The target is a phenylacetic acid degradation-related protein from Alicycliphilus denitrificans.

Target sequence: MDSPFLGMLGVELVELRQDWCVLELEVHPRHCNRRGTLHGGMISALLDAGCVYAAITLNDESALAGGATVMLSVNFTSEAQSGTRIRVEALVERRGRGITFCSGRLLGPEGDLIAASHCAVKVYRAPE

Starting nanobody, numbered sequentially along the chain: EVQLVESGGGLVQAGGSLRLSCVASGISVEYRPLAWYRQPPGNERDWVATIVMKVTLYADSVKGRFTVSRDNAKNTLYLQMNSLEPEDTATYYCWDIGLQIWGQGTLVTVSS

Here is the predicted structure of the unmutated complex.
Amino acid sequence: MDSPFLGMLGVELVELRQDWCVLELEVHPRHCNRRGTLHGGMISALLDAGCVYAAITLNDESALAGGATVMLSVNFTSEAQSGTRIRVEALVERRGRGITFCSGRLLGPEGDLIAASHCAVKVYRAPE
Amino acid sequence: EVQLVESGGGLVQAGGSLRLSCVASGISVEYRPLAWYRQPPGNERDWVATIVMKVTLYADSVKGRFTVSRDNAKNTLYLQMNSLEPEDTATYYCWDIGLQIWGQGTLVTVSS
Repeated sequence: MDSPFLGMLGVELVELRQDWCVLELEVHPRHCNRRGTLHGGMISALLDAGCVYAAITLNDESALAGGATVMLSVNFTSEAQSGTRIRVEALVERRGRGITFCSGRLLGPEGDLIAASHCAVKVYRAPE
Repeated sequence: EVQLVESGGGLVQAGGSLRLSCVASGISVEYRPLAWYRQPPGNERDWVATIVMKVTLYADSVKGRFTVSRDNAKNTLYLQMNSLEPEDTATYYCWDIGLQIWGQGTLVTVSS
């Protein structure tokens, strides 16, 4: 779980409910590569985090589980510039016995797709 | 070594309040996904509350009565418990969701 990392980067957790997560970020130069566009590693971190948070929701009123990413695939479809507010929407596609499969979309302010991901998350329940 | 240590439990009359503390060492509590659980006598541990970043989530049985928060300067997670009922009697534990570690627990007894 990378919440301290995300907090340090200025990522906001906007919504967390059963099978669903929304993150937002105001893009600043510190998030960008040398060309001034949002760094691919930052995009990957956002999509990973959104999918993990979605995966660890067990029901609308339950505790969050623990979780760890076992696979992340990212398609980078467009760039984002410093000064824009971006949004991750992550959704559980299927809950297996210990692996939960998620999809994520990173969106620009007008809903334009910046990147998309598929993620497999190992979900751990609290003992007992 | 990461440790979580709960304190603040004790005997309180119904309708009263207590604040529990969970002091972390070896990690910072800032932004971390942390939770409170409770184990009533002779029963399994039940989820009480979770804090992740700025989002807080509560079990239905405690909504409106309990508040989870953290103090980064003291590296401490809190559970403020108000309007306590005898059914709140339990050993209370803090849980680090990412590392999957428990504290040792603090006993709360609510008398009628």

All structures and effects on binding described here come from computation, and none was measured experimentally.

## Variant 1: R32F, V52Y, V55M

With R32F in CDR1 and V52Y and V55M in CDR2, predicted affinity falls sharply from that of the starting design. Originally, binder R32 touches target P4, V55 touches target L13, and V52 sits among target L13, Y53 and L64. The mutant cannot be placed reliably on the target. Tyrosine may be too bulky for the space around position 52, but the three effects cannot be separated. The start remains the running best.

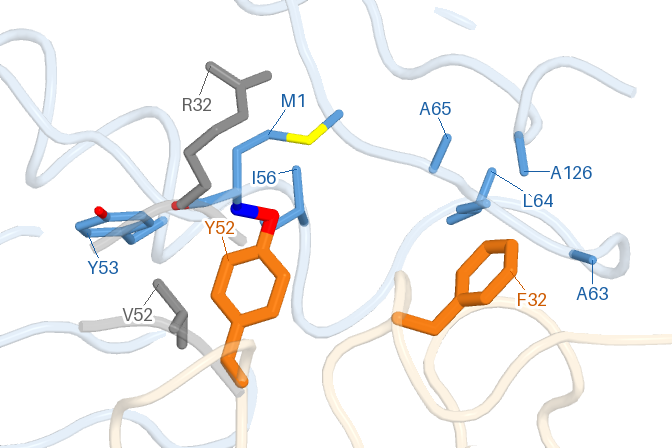
V52Y and R32F near target M1, Y53 and L64, with old side chains in gray, new ones in orange and target residues in blue. Here and below, any dashes link polar atoms that lie close in one sampled model; only those that persist from model to model count as bonds in the text.

## Variant 2: Y31D, P33Y

The CDR1 pair Y31D and P33Y also brings a large fall in predicted affinity. Binder Y31 normally lies across target S3, P4 and G7 on a helix, with P33 against target S3. No dependable binding mode emerges for the mutant. Trading a broad ring for a small charged group could uncover the helix, while the new tyrosine could crowd it. Neither mutation is kept.

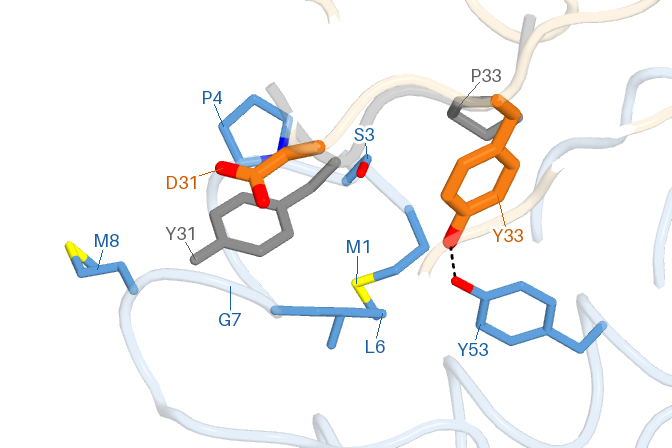
Y31D and P33Y beside target S3, P4, G7 and M8.

## Variant 3: Y58N

Y58N leaves predicted affinity about the same. Neither tyrosine nor asparagine at this CDR2 position keeps a consistent contact with the target, which probably explains the tolerance. A salt bridge appears elsewhere, between binder R32 and target D2, without evident benefit. The running best keeps Y58.

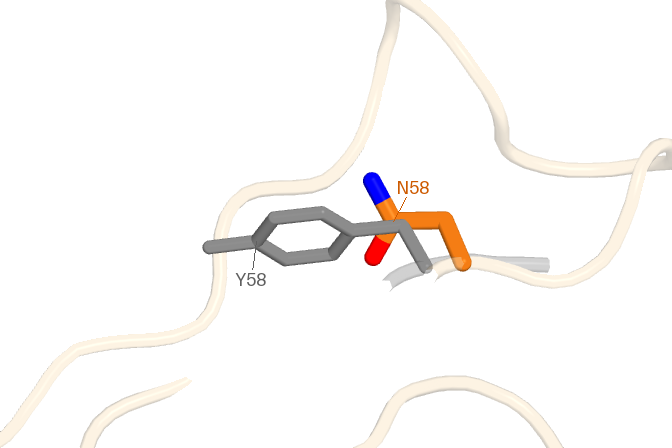
Y58N, with no target residue near enough to be drawn.

## Variant 4: V52I

Predicted affinity rises with V52I alone. Isoleucine meets the same target residues as valine: L13, Y53 and L64. It keeps valine's branching next to the backbone and adds one carbon, so it probably fills this hydrophobic space more snugly. This variant becomes the running best.

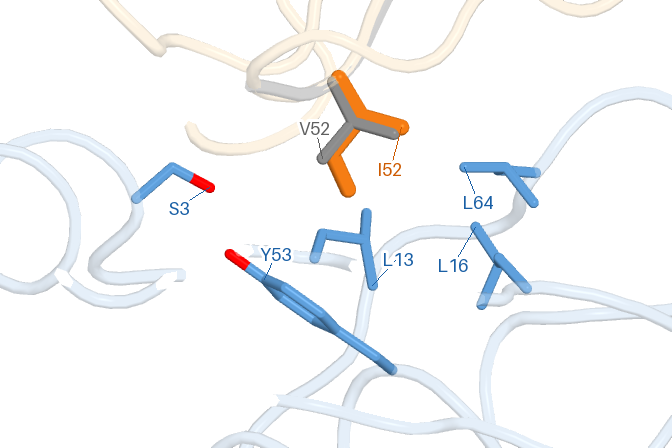
V52I among target L13, L16, Y53 and L64.

## Variant 5: R32P, T50S, I97L

Adding R32P, T50S and I97L makes predicted affinity fall steeply. Binder position 32 shifts from target P4 to S3, position 50 stays against target L64, and position 97 in CDR3 leaves target M1 for L64, A65 and G66. Binder Y31 also gains a backbone hydrogen bond to target S3.

These contacts do not explain the loss. Proline might strain CDR1, but it is never tested alone. All three mutations are dropped.

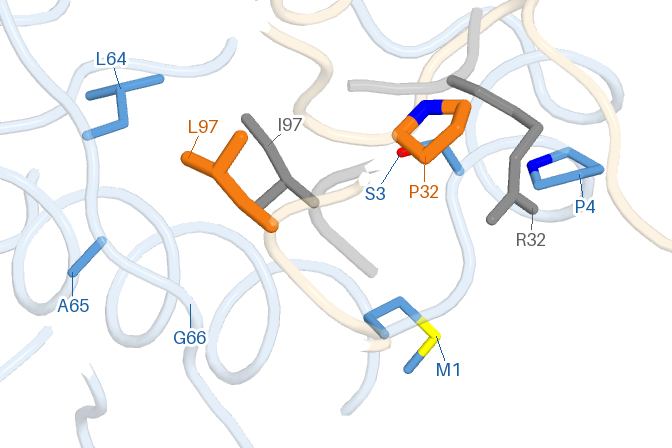
I97L and R32P with target M1, S3, P4 and L64 to G66.

## Variant 6: E30N, T50M

E30N with T50M gives a predicted affinity far below the running best. Before the change, binder E30 only grazes target P4, while T50 rests against target L64. Afterward the position of the nanobody is too uncertain to read contacts from. A long methionine may not fit where the compact threonine sits, though losing the charge at position 30 could matter too. The pair is discarded.

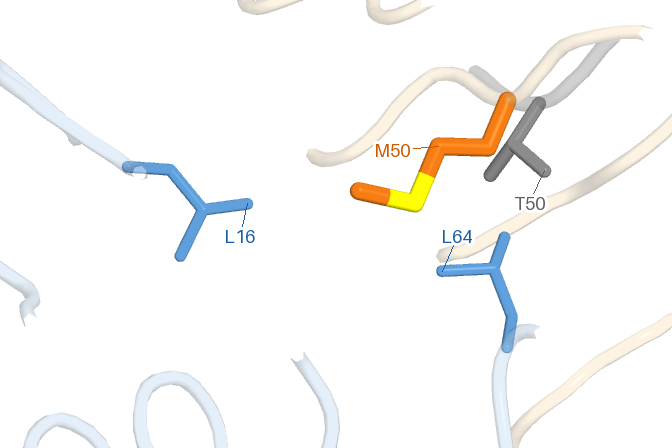
T50M next to target L16 and L64.

## Variant 7: Y31E, Q100Y

When Y31E and Q100Y are combined, predicted affinity falls a long way. Binder E31 still reaches target S3 and G7 but loses P4. Binder Y100 keeps the glutamine's contact with target Y124 and adds G66 and P127. One reading is that a charged, flexible glutamate covers the helix poorly and the broader CDR3 contact cannot compensate, although Y100 could itself be unfavorable. The running best is unchanged.

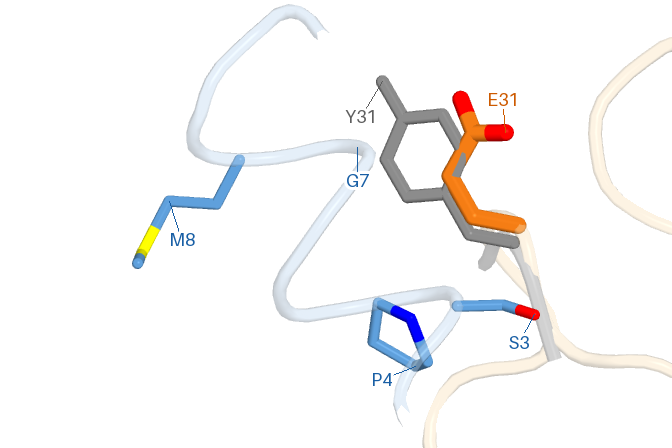
Y31E against target S3, P4, G7 and M8.

## Variant 8: E30S, T50V, I52L

E30S, T50V and I52L together cause a sharp fall in predicted affinity. In the running best, E30 brushes target P4, T50 meets target L64, and I52 sits among target L13, Y53 and L64. The mutant yields no trustworthy complex to compare.

Two of these swaps look conservative, but valine removes threonine's hydroxyl and leucine moves isoleucine's branch point. Either might disturb a close fit, and E30S cannot be excluded. None is retained.

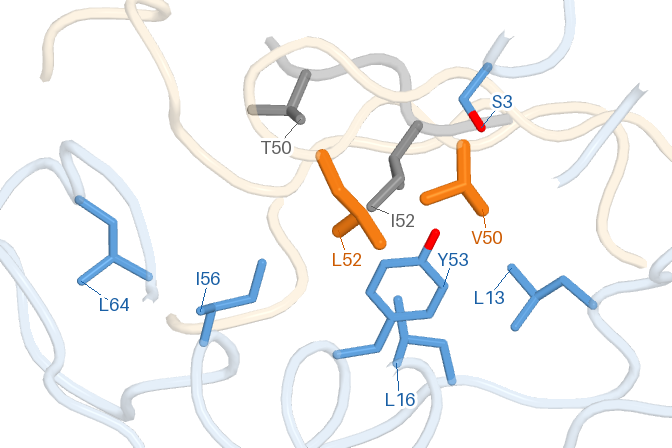
I52L and T50V near target L13, L16, Y53 and L64.

## Variant 9: Y31W, V55I

With Y31W and V55I, predicted affinity rises. Binder W31 covers target S3, P4 and G7, as the tyrosine does. Glycine has no side chain, so the helix surface there may suit a larger flat ring. Binder I55 keeps the contact with target L13 and extends along the strand to E15. Both mutations plausibly bury more surface, and either could be responsible. Both join I52 in the new running best.

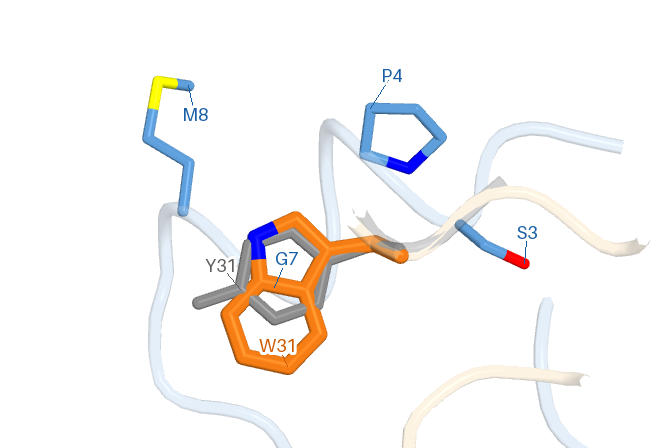
Y31W over target S3, P4, G7 and M8.

## Variant 10: L57K

On its own, L57K makes predicted affinity fall. Lysine still touches target L64, but its flexible, charged chain is probably a poorer partner here than leucine, and it gains no polar contact in return. Elsewhere, binder M53 loses target Y53, and framework residue Y37 moves from target A126 to P127. The running best keeps L57.

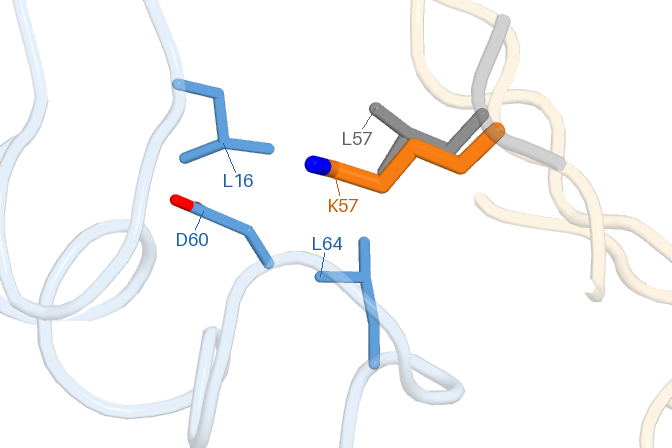
L57K with target L16, D60 and L64.

## Variant 11: I55V, L57V

Shortening two CDR2 side chains through I55V and L57V sends predicted affinity down sharply. Binder V55 holds target L13 but no longer reaches E15, and V57 loses target L64 without finding a stable replacement. Binder M53 also comes away from target L13. New contacts from P33 to target S3 and Q100 to target Y124 apparently cannot offset the thinner hydrophobic packing. The longer side chains stay.

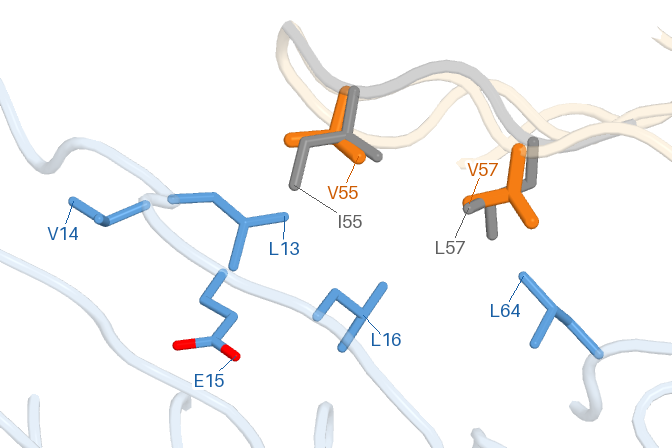
I55V and L57V alongside target L13 to L16 and L64.

## Variant 12: I52V, L57K, I97F

Predicted affinity falls for the combination of I52V, L57K and I97F. Binder V52 keeps target L13 and Y53 but loses L64. Binder K57 also leaves target L64, instead touching L16, hydrogen bonding to its backbone and forming a salt bridge with target D60. Binder F97 presses against target M1, L64, A65 and G66, which isoleucine only skims.

Elsewhere, binder P33 and W47 gain target S3 and E61 respectively, while binder W31, Y37 and M53 lose target S3, A126 and Y53. Exposed polar bonds compete with water and may not repay the lost packing. This variant is set aside.

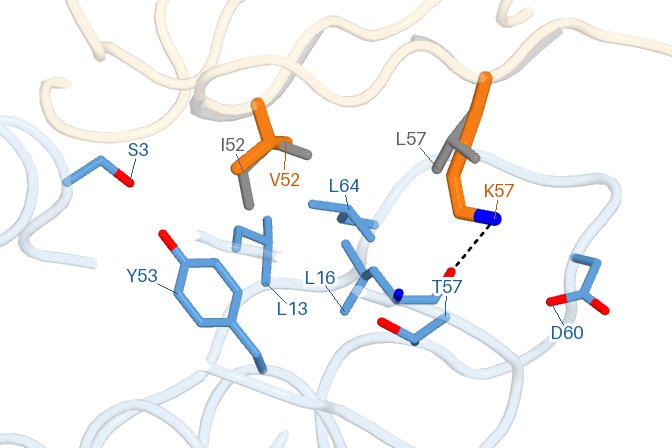
I52V and L57K amid target L13, L16, Y53, D60 and L64.

## Variant 13: L57Y

The single mutation L57Y produces a large fall in predicted affinity. Tyrosine gives up leucine's contact with target L64 to lie against target L16 and hydrogen bond to its backbone. Binder Q100 also picks up target Y124. The result suggests that contact with L64 is worth more here than the new hydrogen bond, or that the ring is hard to accommodate. The mutation is not carried forward.

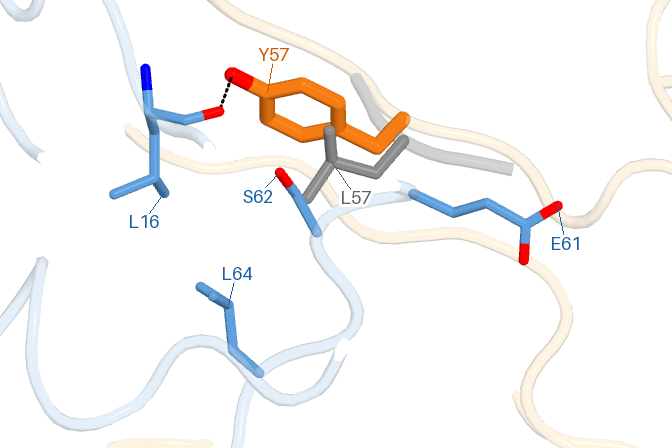
L57Y near target L16, E61, S62 and L64.

## Variant 14: P33T

P33T has little effect on predicted affinity. In the running best, proline touches target M1, whereas threonine hydrogen bonds to target S3. Binder I97 also settles against target L64. Exchanging a nonpolar contact for a polar one seems roughly an even trade, and the running best stays as it is.

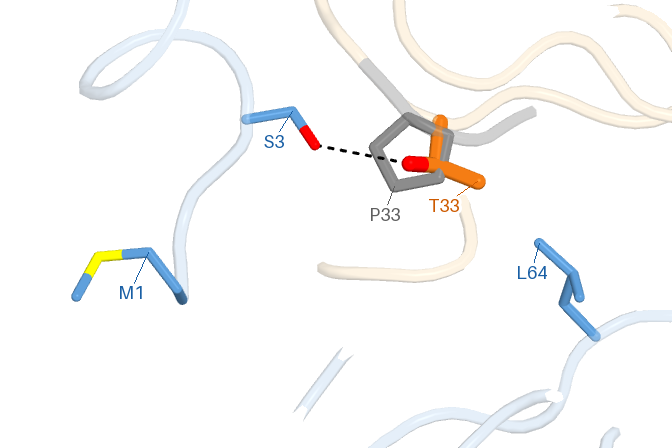
P33T with target M1, S3 and L64.

## Variant 15: P33S, Q100L

Pairing P33S with Q100L lowers predicted affinity. Like threonine, serine replaces proline's contact with target M1 by a hydrogen bond to target S3, and binder W31 adds a backbone hydrogen bond to the same residue. Binder Q100 lightly touches target G66, Y124 and R125, but leucine finds no lasting partner. The cost could come from an unpartnered hydrophobic side chain or from the smaller, more flexible serine. Both are left behind.

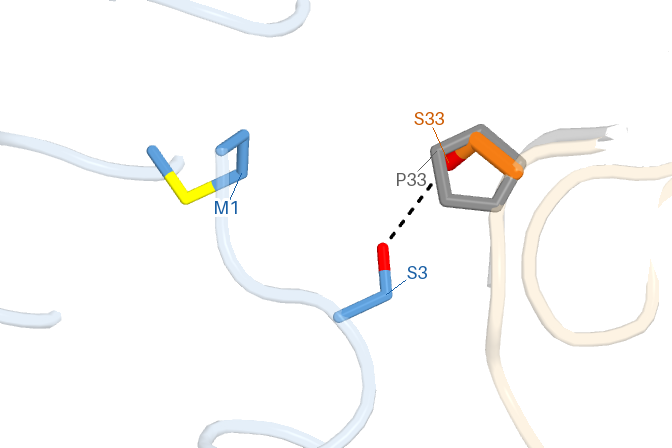
P33S beside target M1 and S3.

## Variant 16: P33T, L57K, I97F

With P33T, L57K and I97F together, predicted affinity rises. Binder F97 turns isoleucine's glancing contact with target L64, A65 and G66 into firm packing. Binder K57 stays on target L64 and adds a hydrogen bond to the backbone of target D60. Position 33 leaves target M1 and only brushes S3 and L64.

The surroundings adjust as well. Binder W31 trades target S3 for M8, Y37 trades target A126 for P127, M53 gains target S3, and T50 loses target L64.

Context appears to matter, since P33T alone is neutral and L57K alone is unfavorable. Variant 12 also contains K57 and F97, but has V52 and P33, and its lysine turns away from target L64. F97 may work best when I52 and K57 also close around that leucine, although no variant isolates it. All three mutations enter the running best.

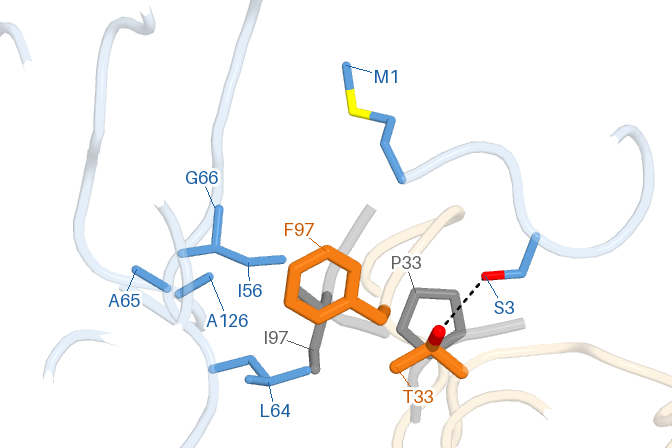
I97F and P33T near target M1, S3, L64, A65 and G66.

## Variant 17: I55L

After I55L, predicted affinity is essentially unchanged. Isoleucine in the running best contacts target L13, E15 and L16, and leucine does the same. This stretch of strand seems to accept either branching pattern in a hydrophobic side chain of this size. I55 is retained.

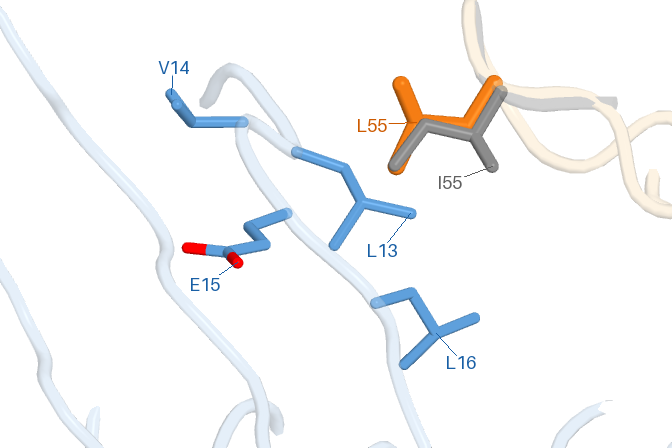
I55L along target L13, V14, E15 and L16.

## The overall best design

Variant 16 is the best overall, with predicted affinity far above the start. It carries Y31W, P33T, V52I, V55I, L57K and I97F.

Final sequence: EVQLVESGGGLVQAGGSLRLSCVASGISVEWRTLAWYRQPPGNERDWVATIIMKITKYADSVKGRFTVSRDNAKNTLYLQMNSLEPEDTATYYCWDFGLQIWGQGTLVTVSS

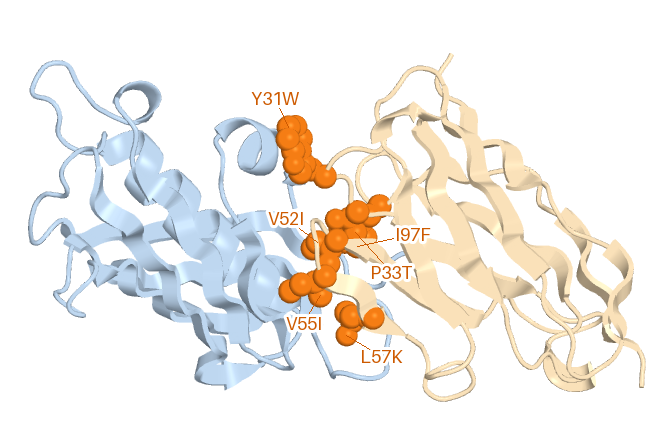
The whole final complex, with the target in pale blue, the binder in pale orange and side chains that differ from the start as orange spheres.

## What this target wants from a binder

The predictions favor closely fitted hydrophobic side chains around target L13, Y53 and L64. The clearest evidence is for isoleucine at binder position 52. Beside it, position 55 accepts isoleucine or leucine, and binder M53 spans target S3, L6 and L13. Position 57 does best when it stays on target L64, either as leucine or, alongside T33 and F97, as a lysine that also bonds to the target backbone.

Aromatic rings surround this center in the favored design, with W31 on the helix at target P4, G7 and M8, and F97 on target L64 to G66. Both arrive with other mutations, so their individual worth is uncertain. Binder W47 covers target E61 to A63, and binder Y37, W95 and W102 gather around target P127, though these positions are never varied.

The predictions disfavor tyrosine at 57, shortening 55 and 57 together, and the combinations that put an acid at 31, replace R32 or T50, or put tyrosine or leucine at 52. Extra hydrogen bonds and salt bridges do not reliably raise predicted affinity, especially when they come at the expense of packing against target L64.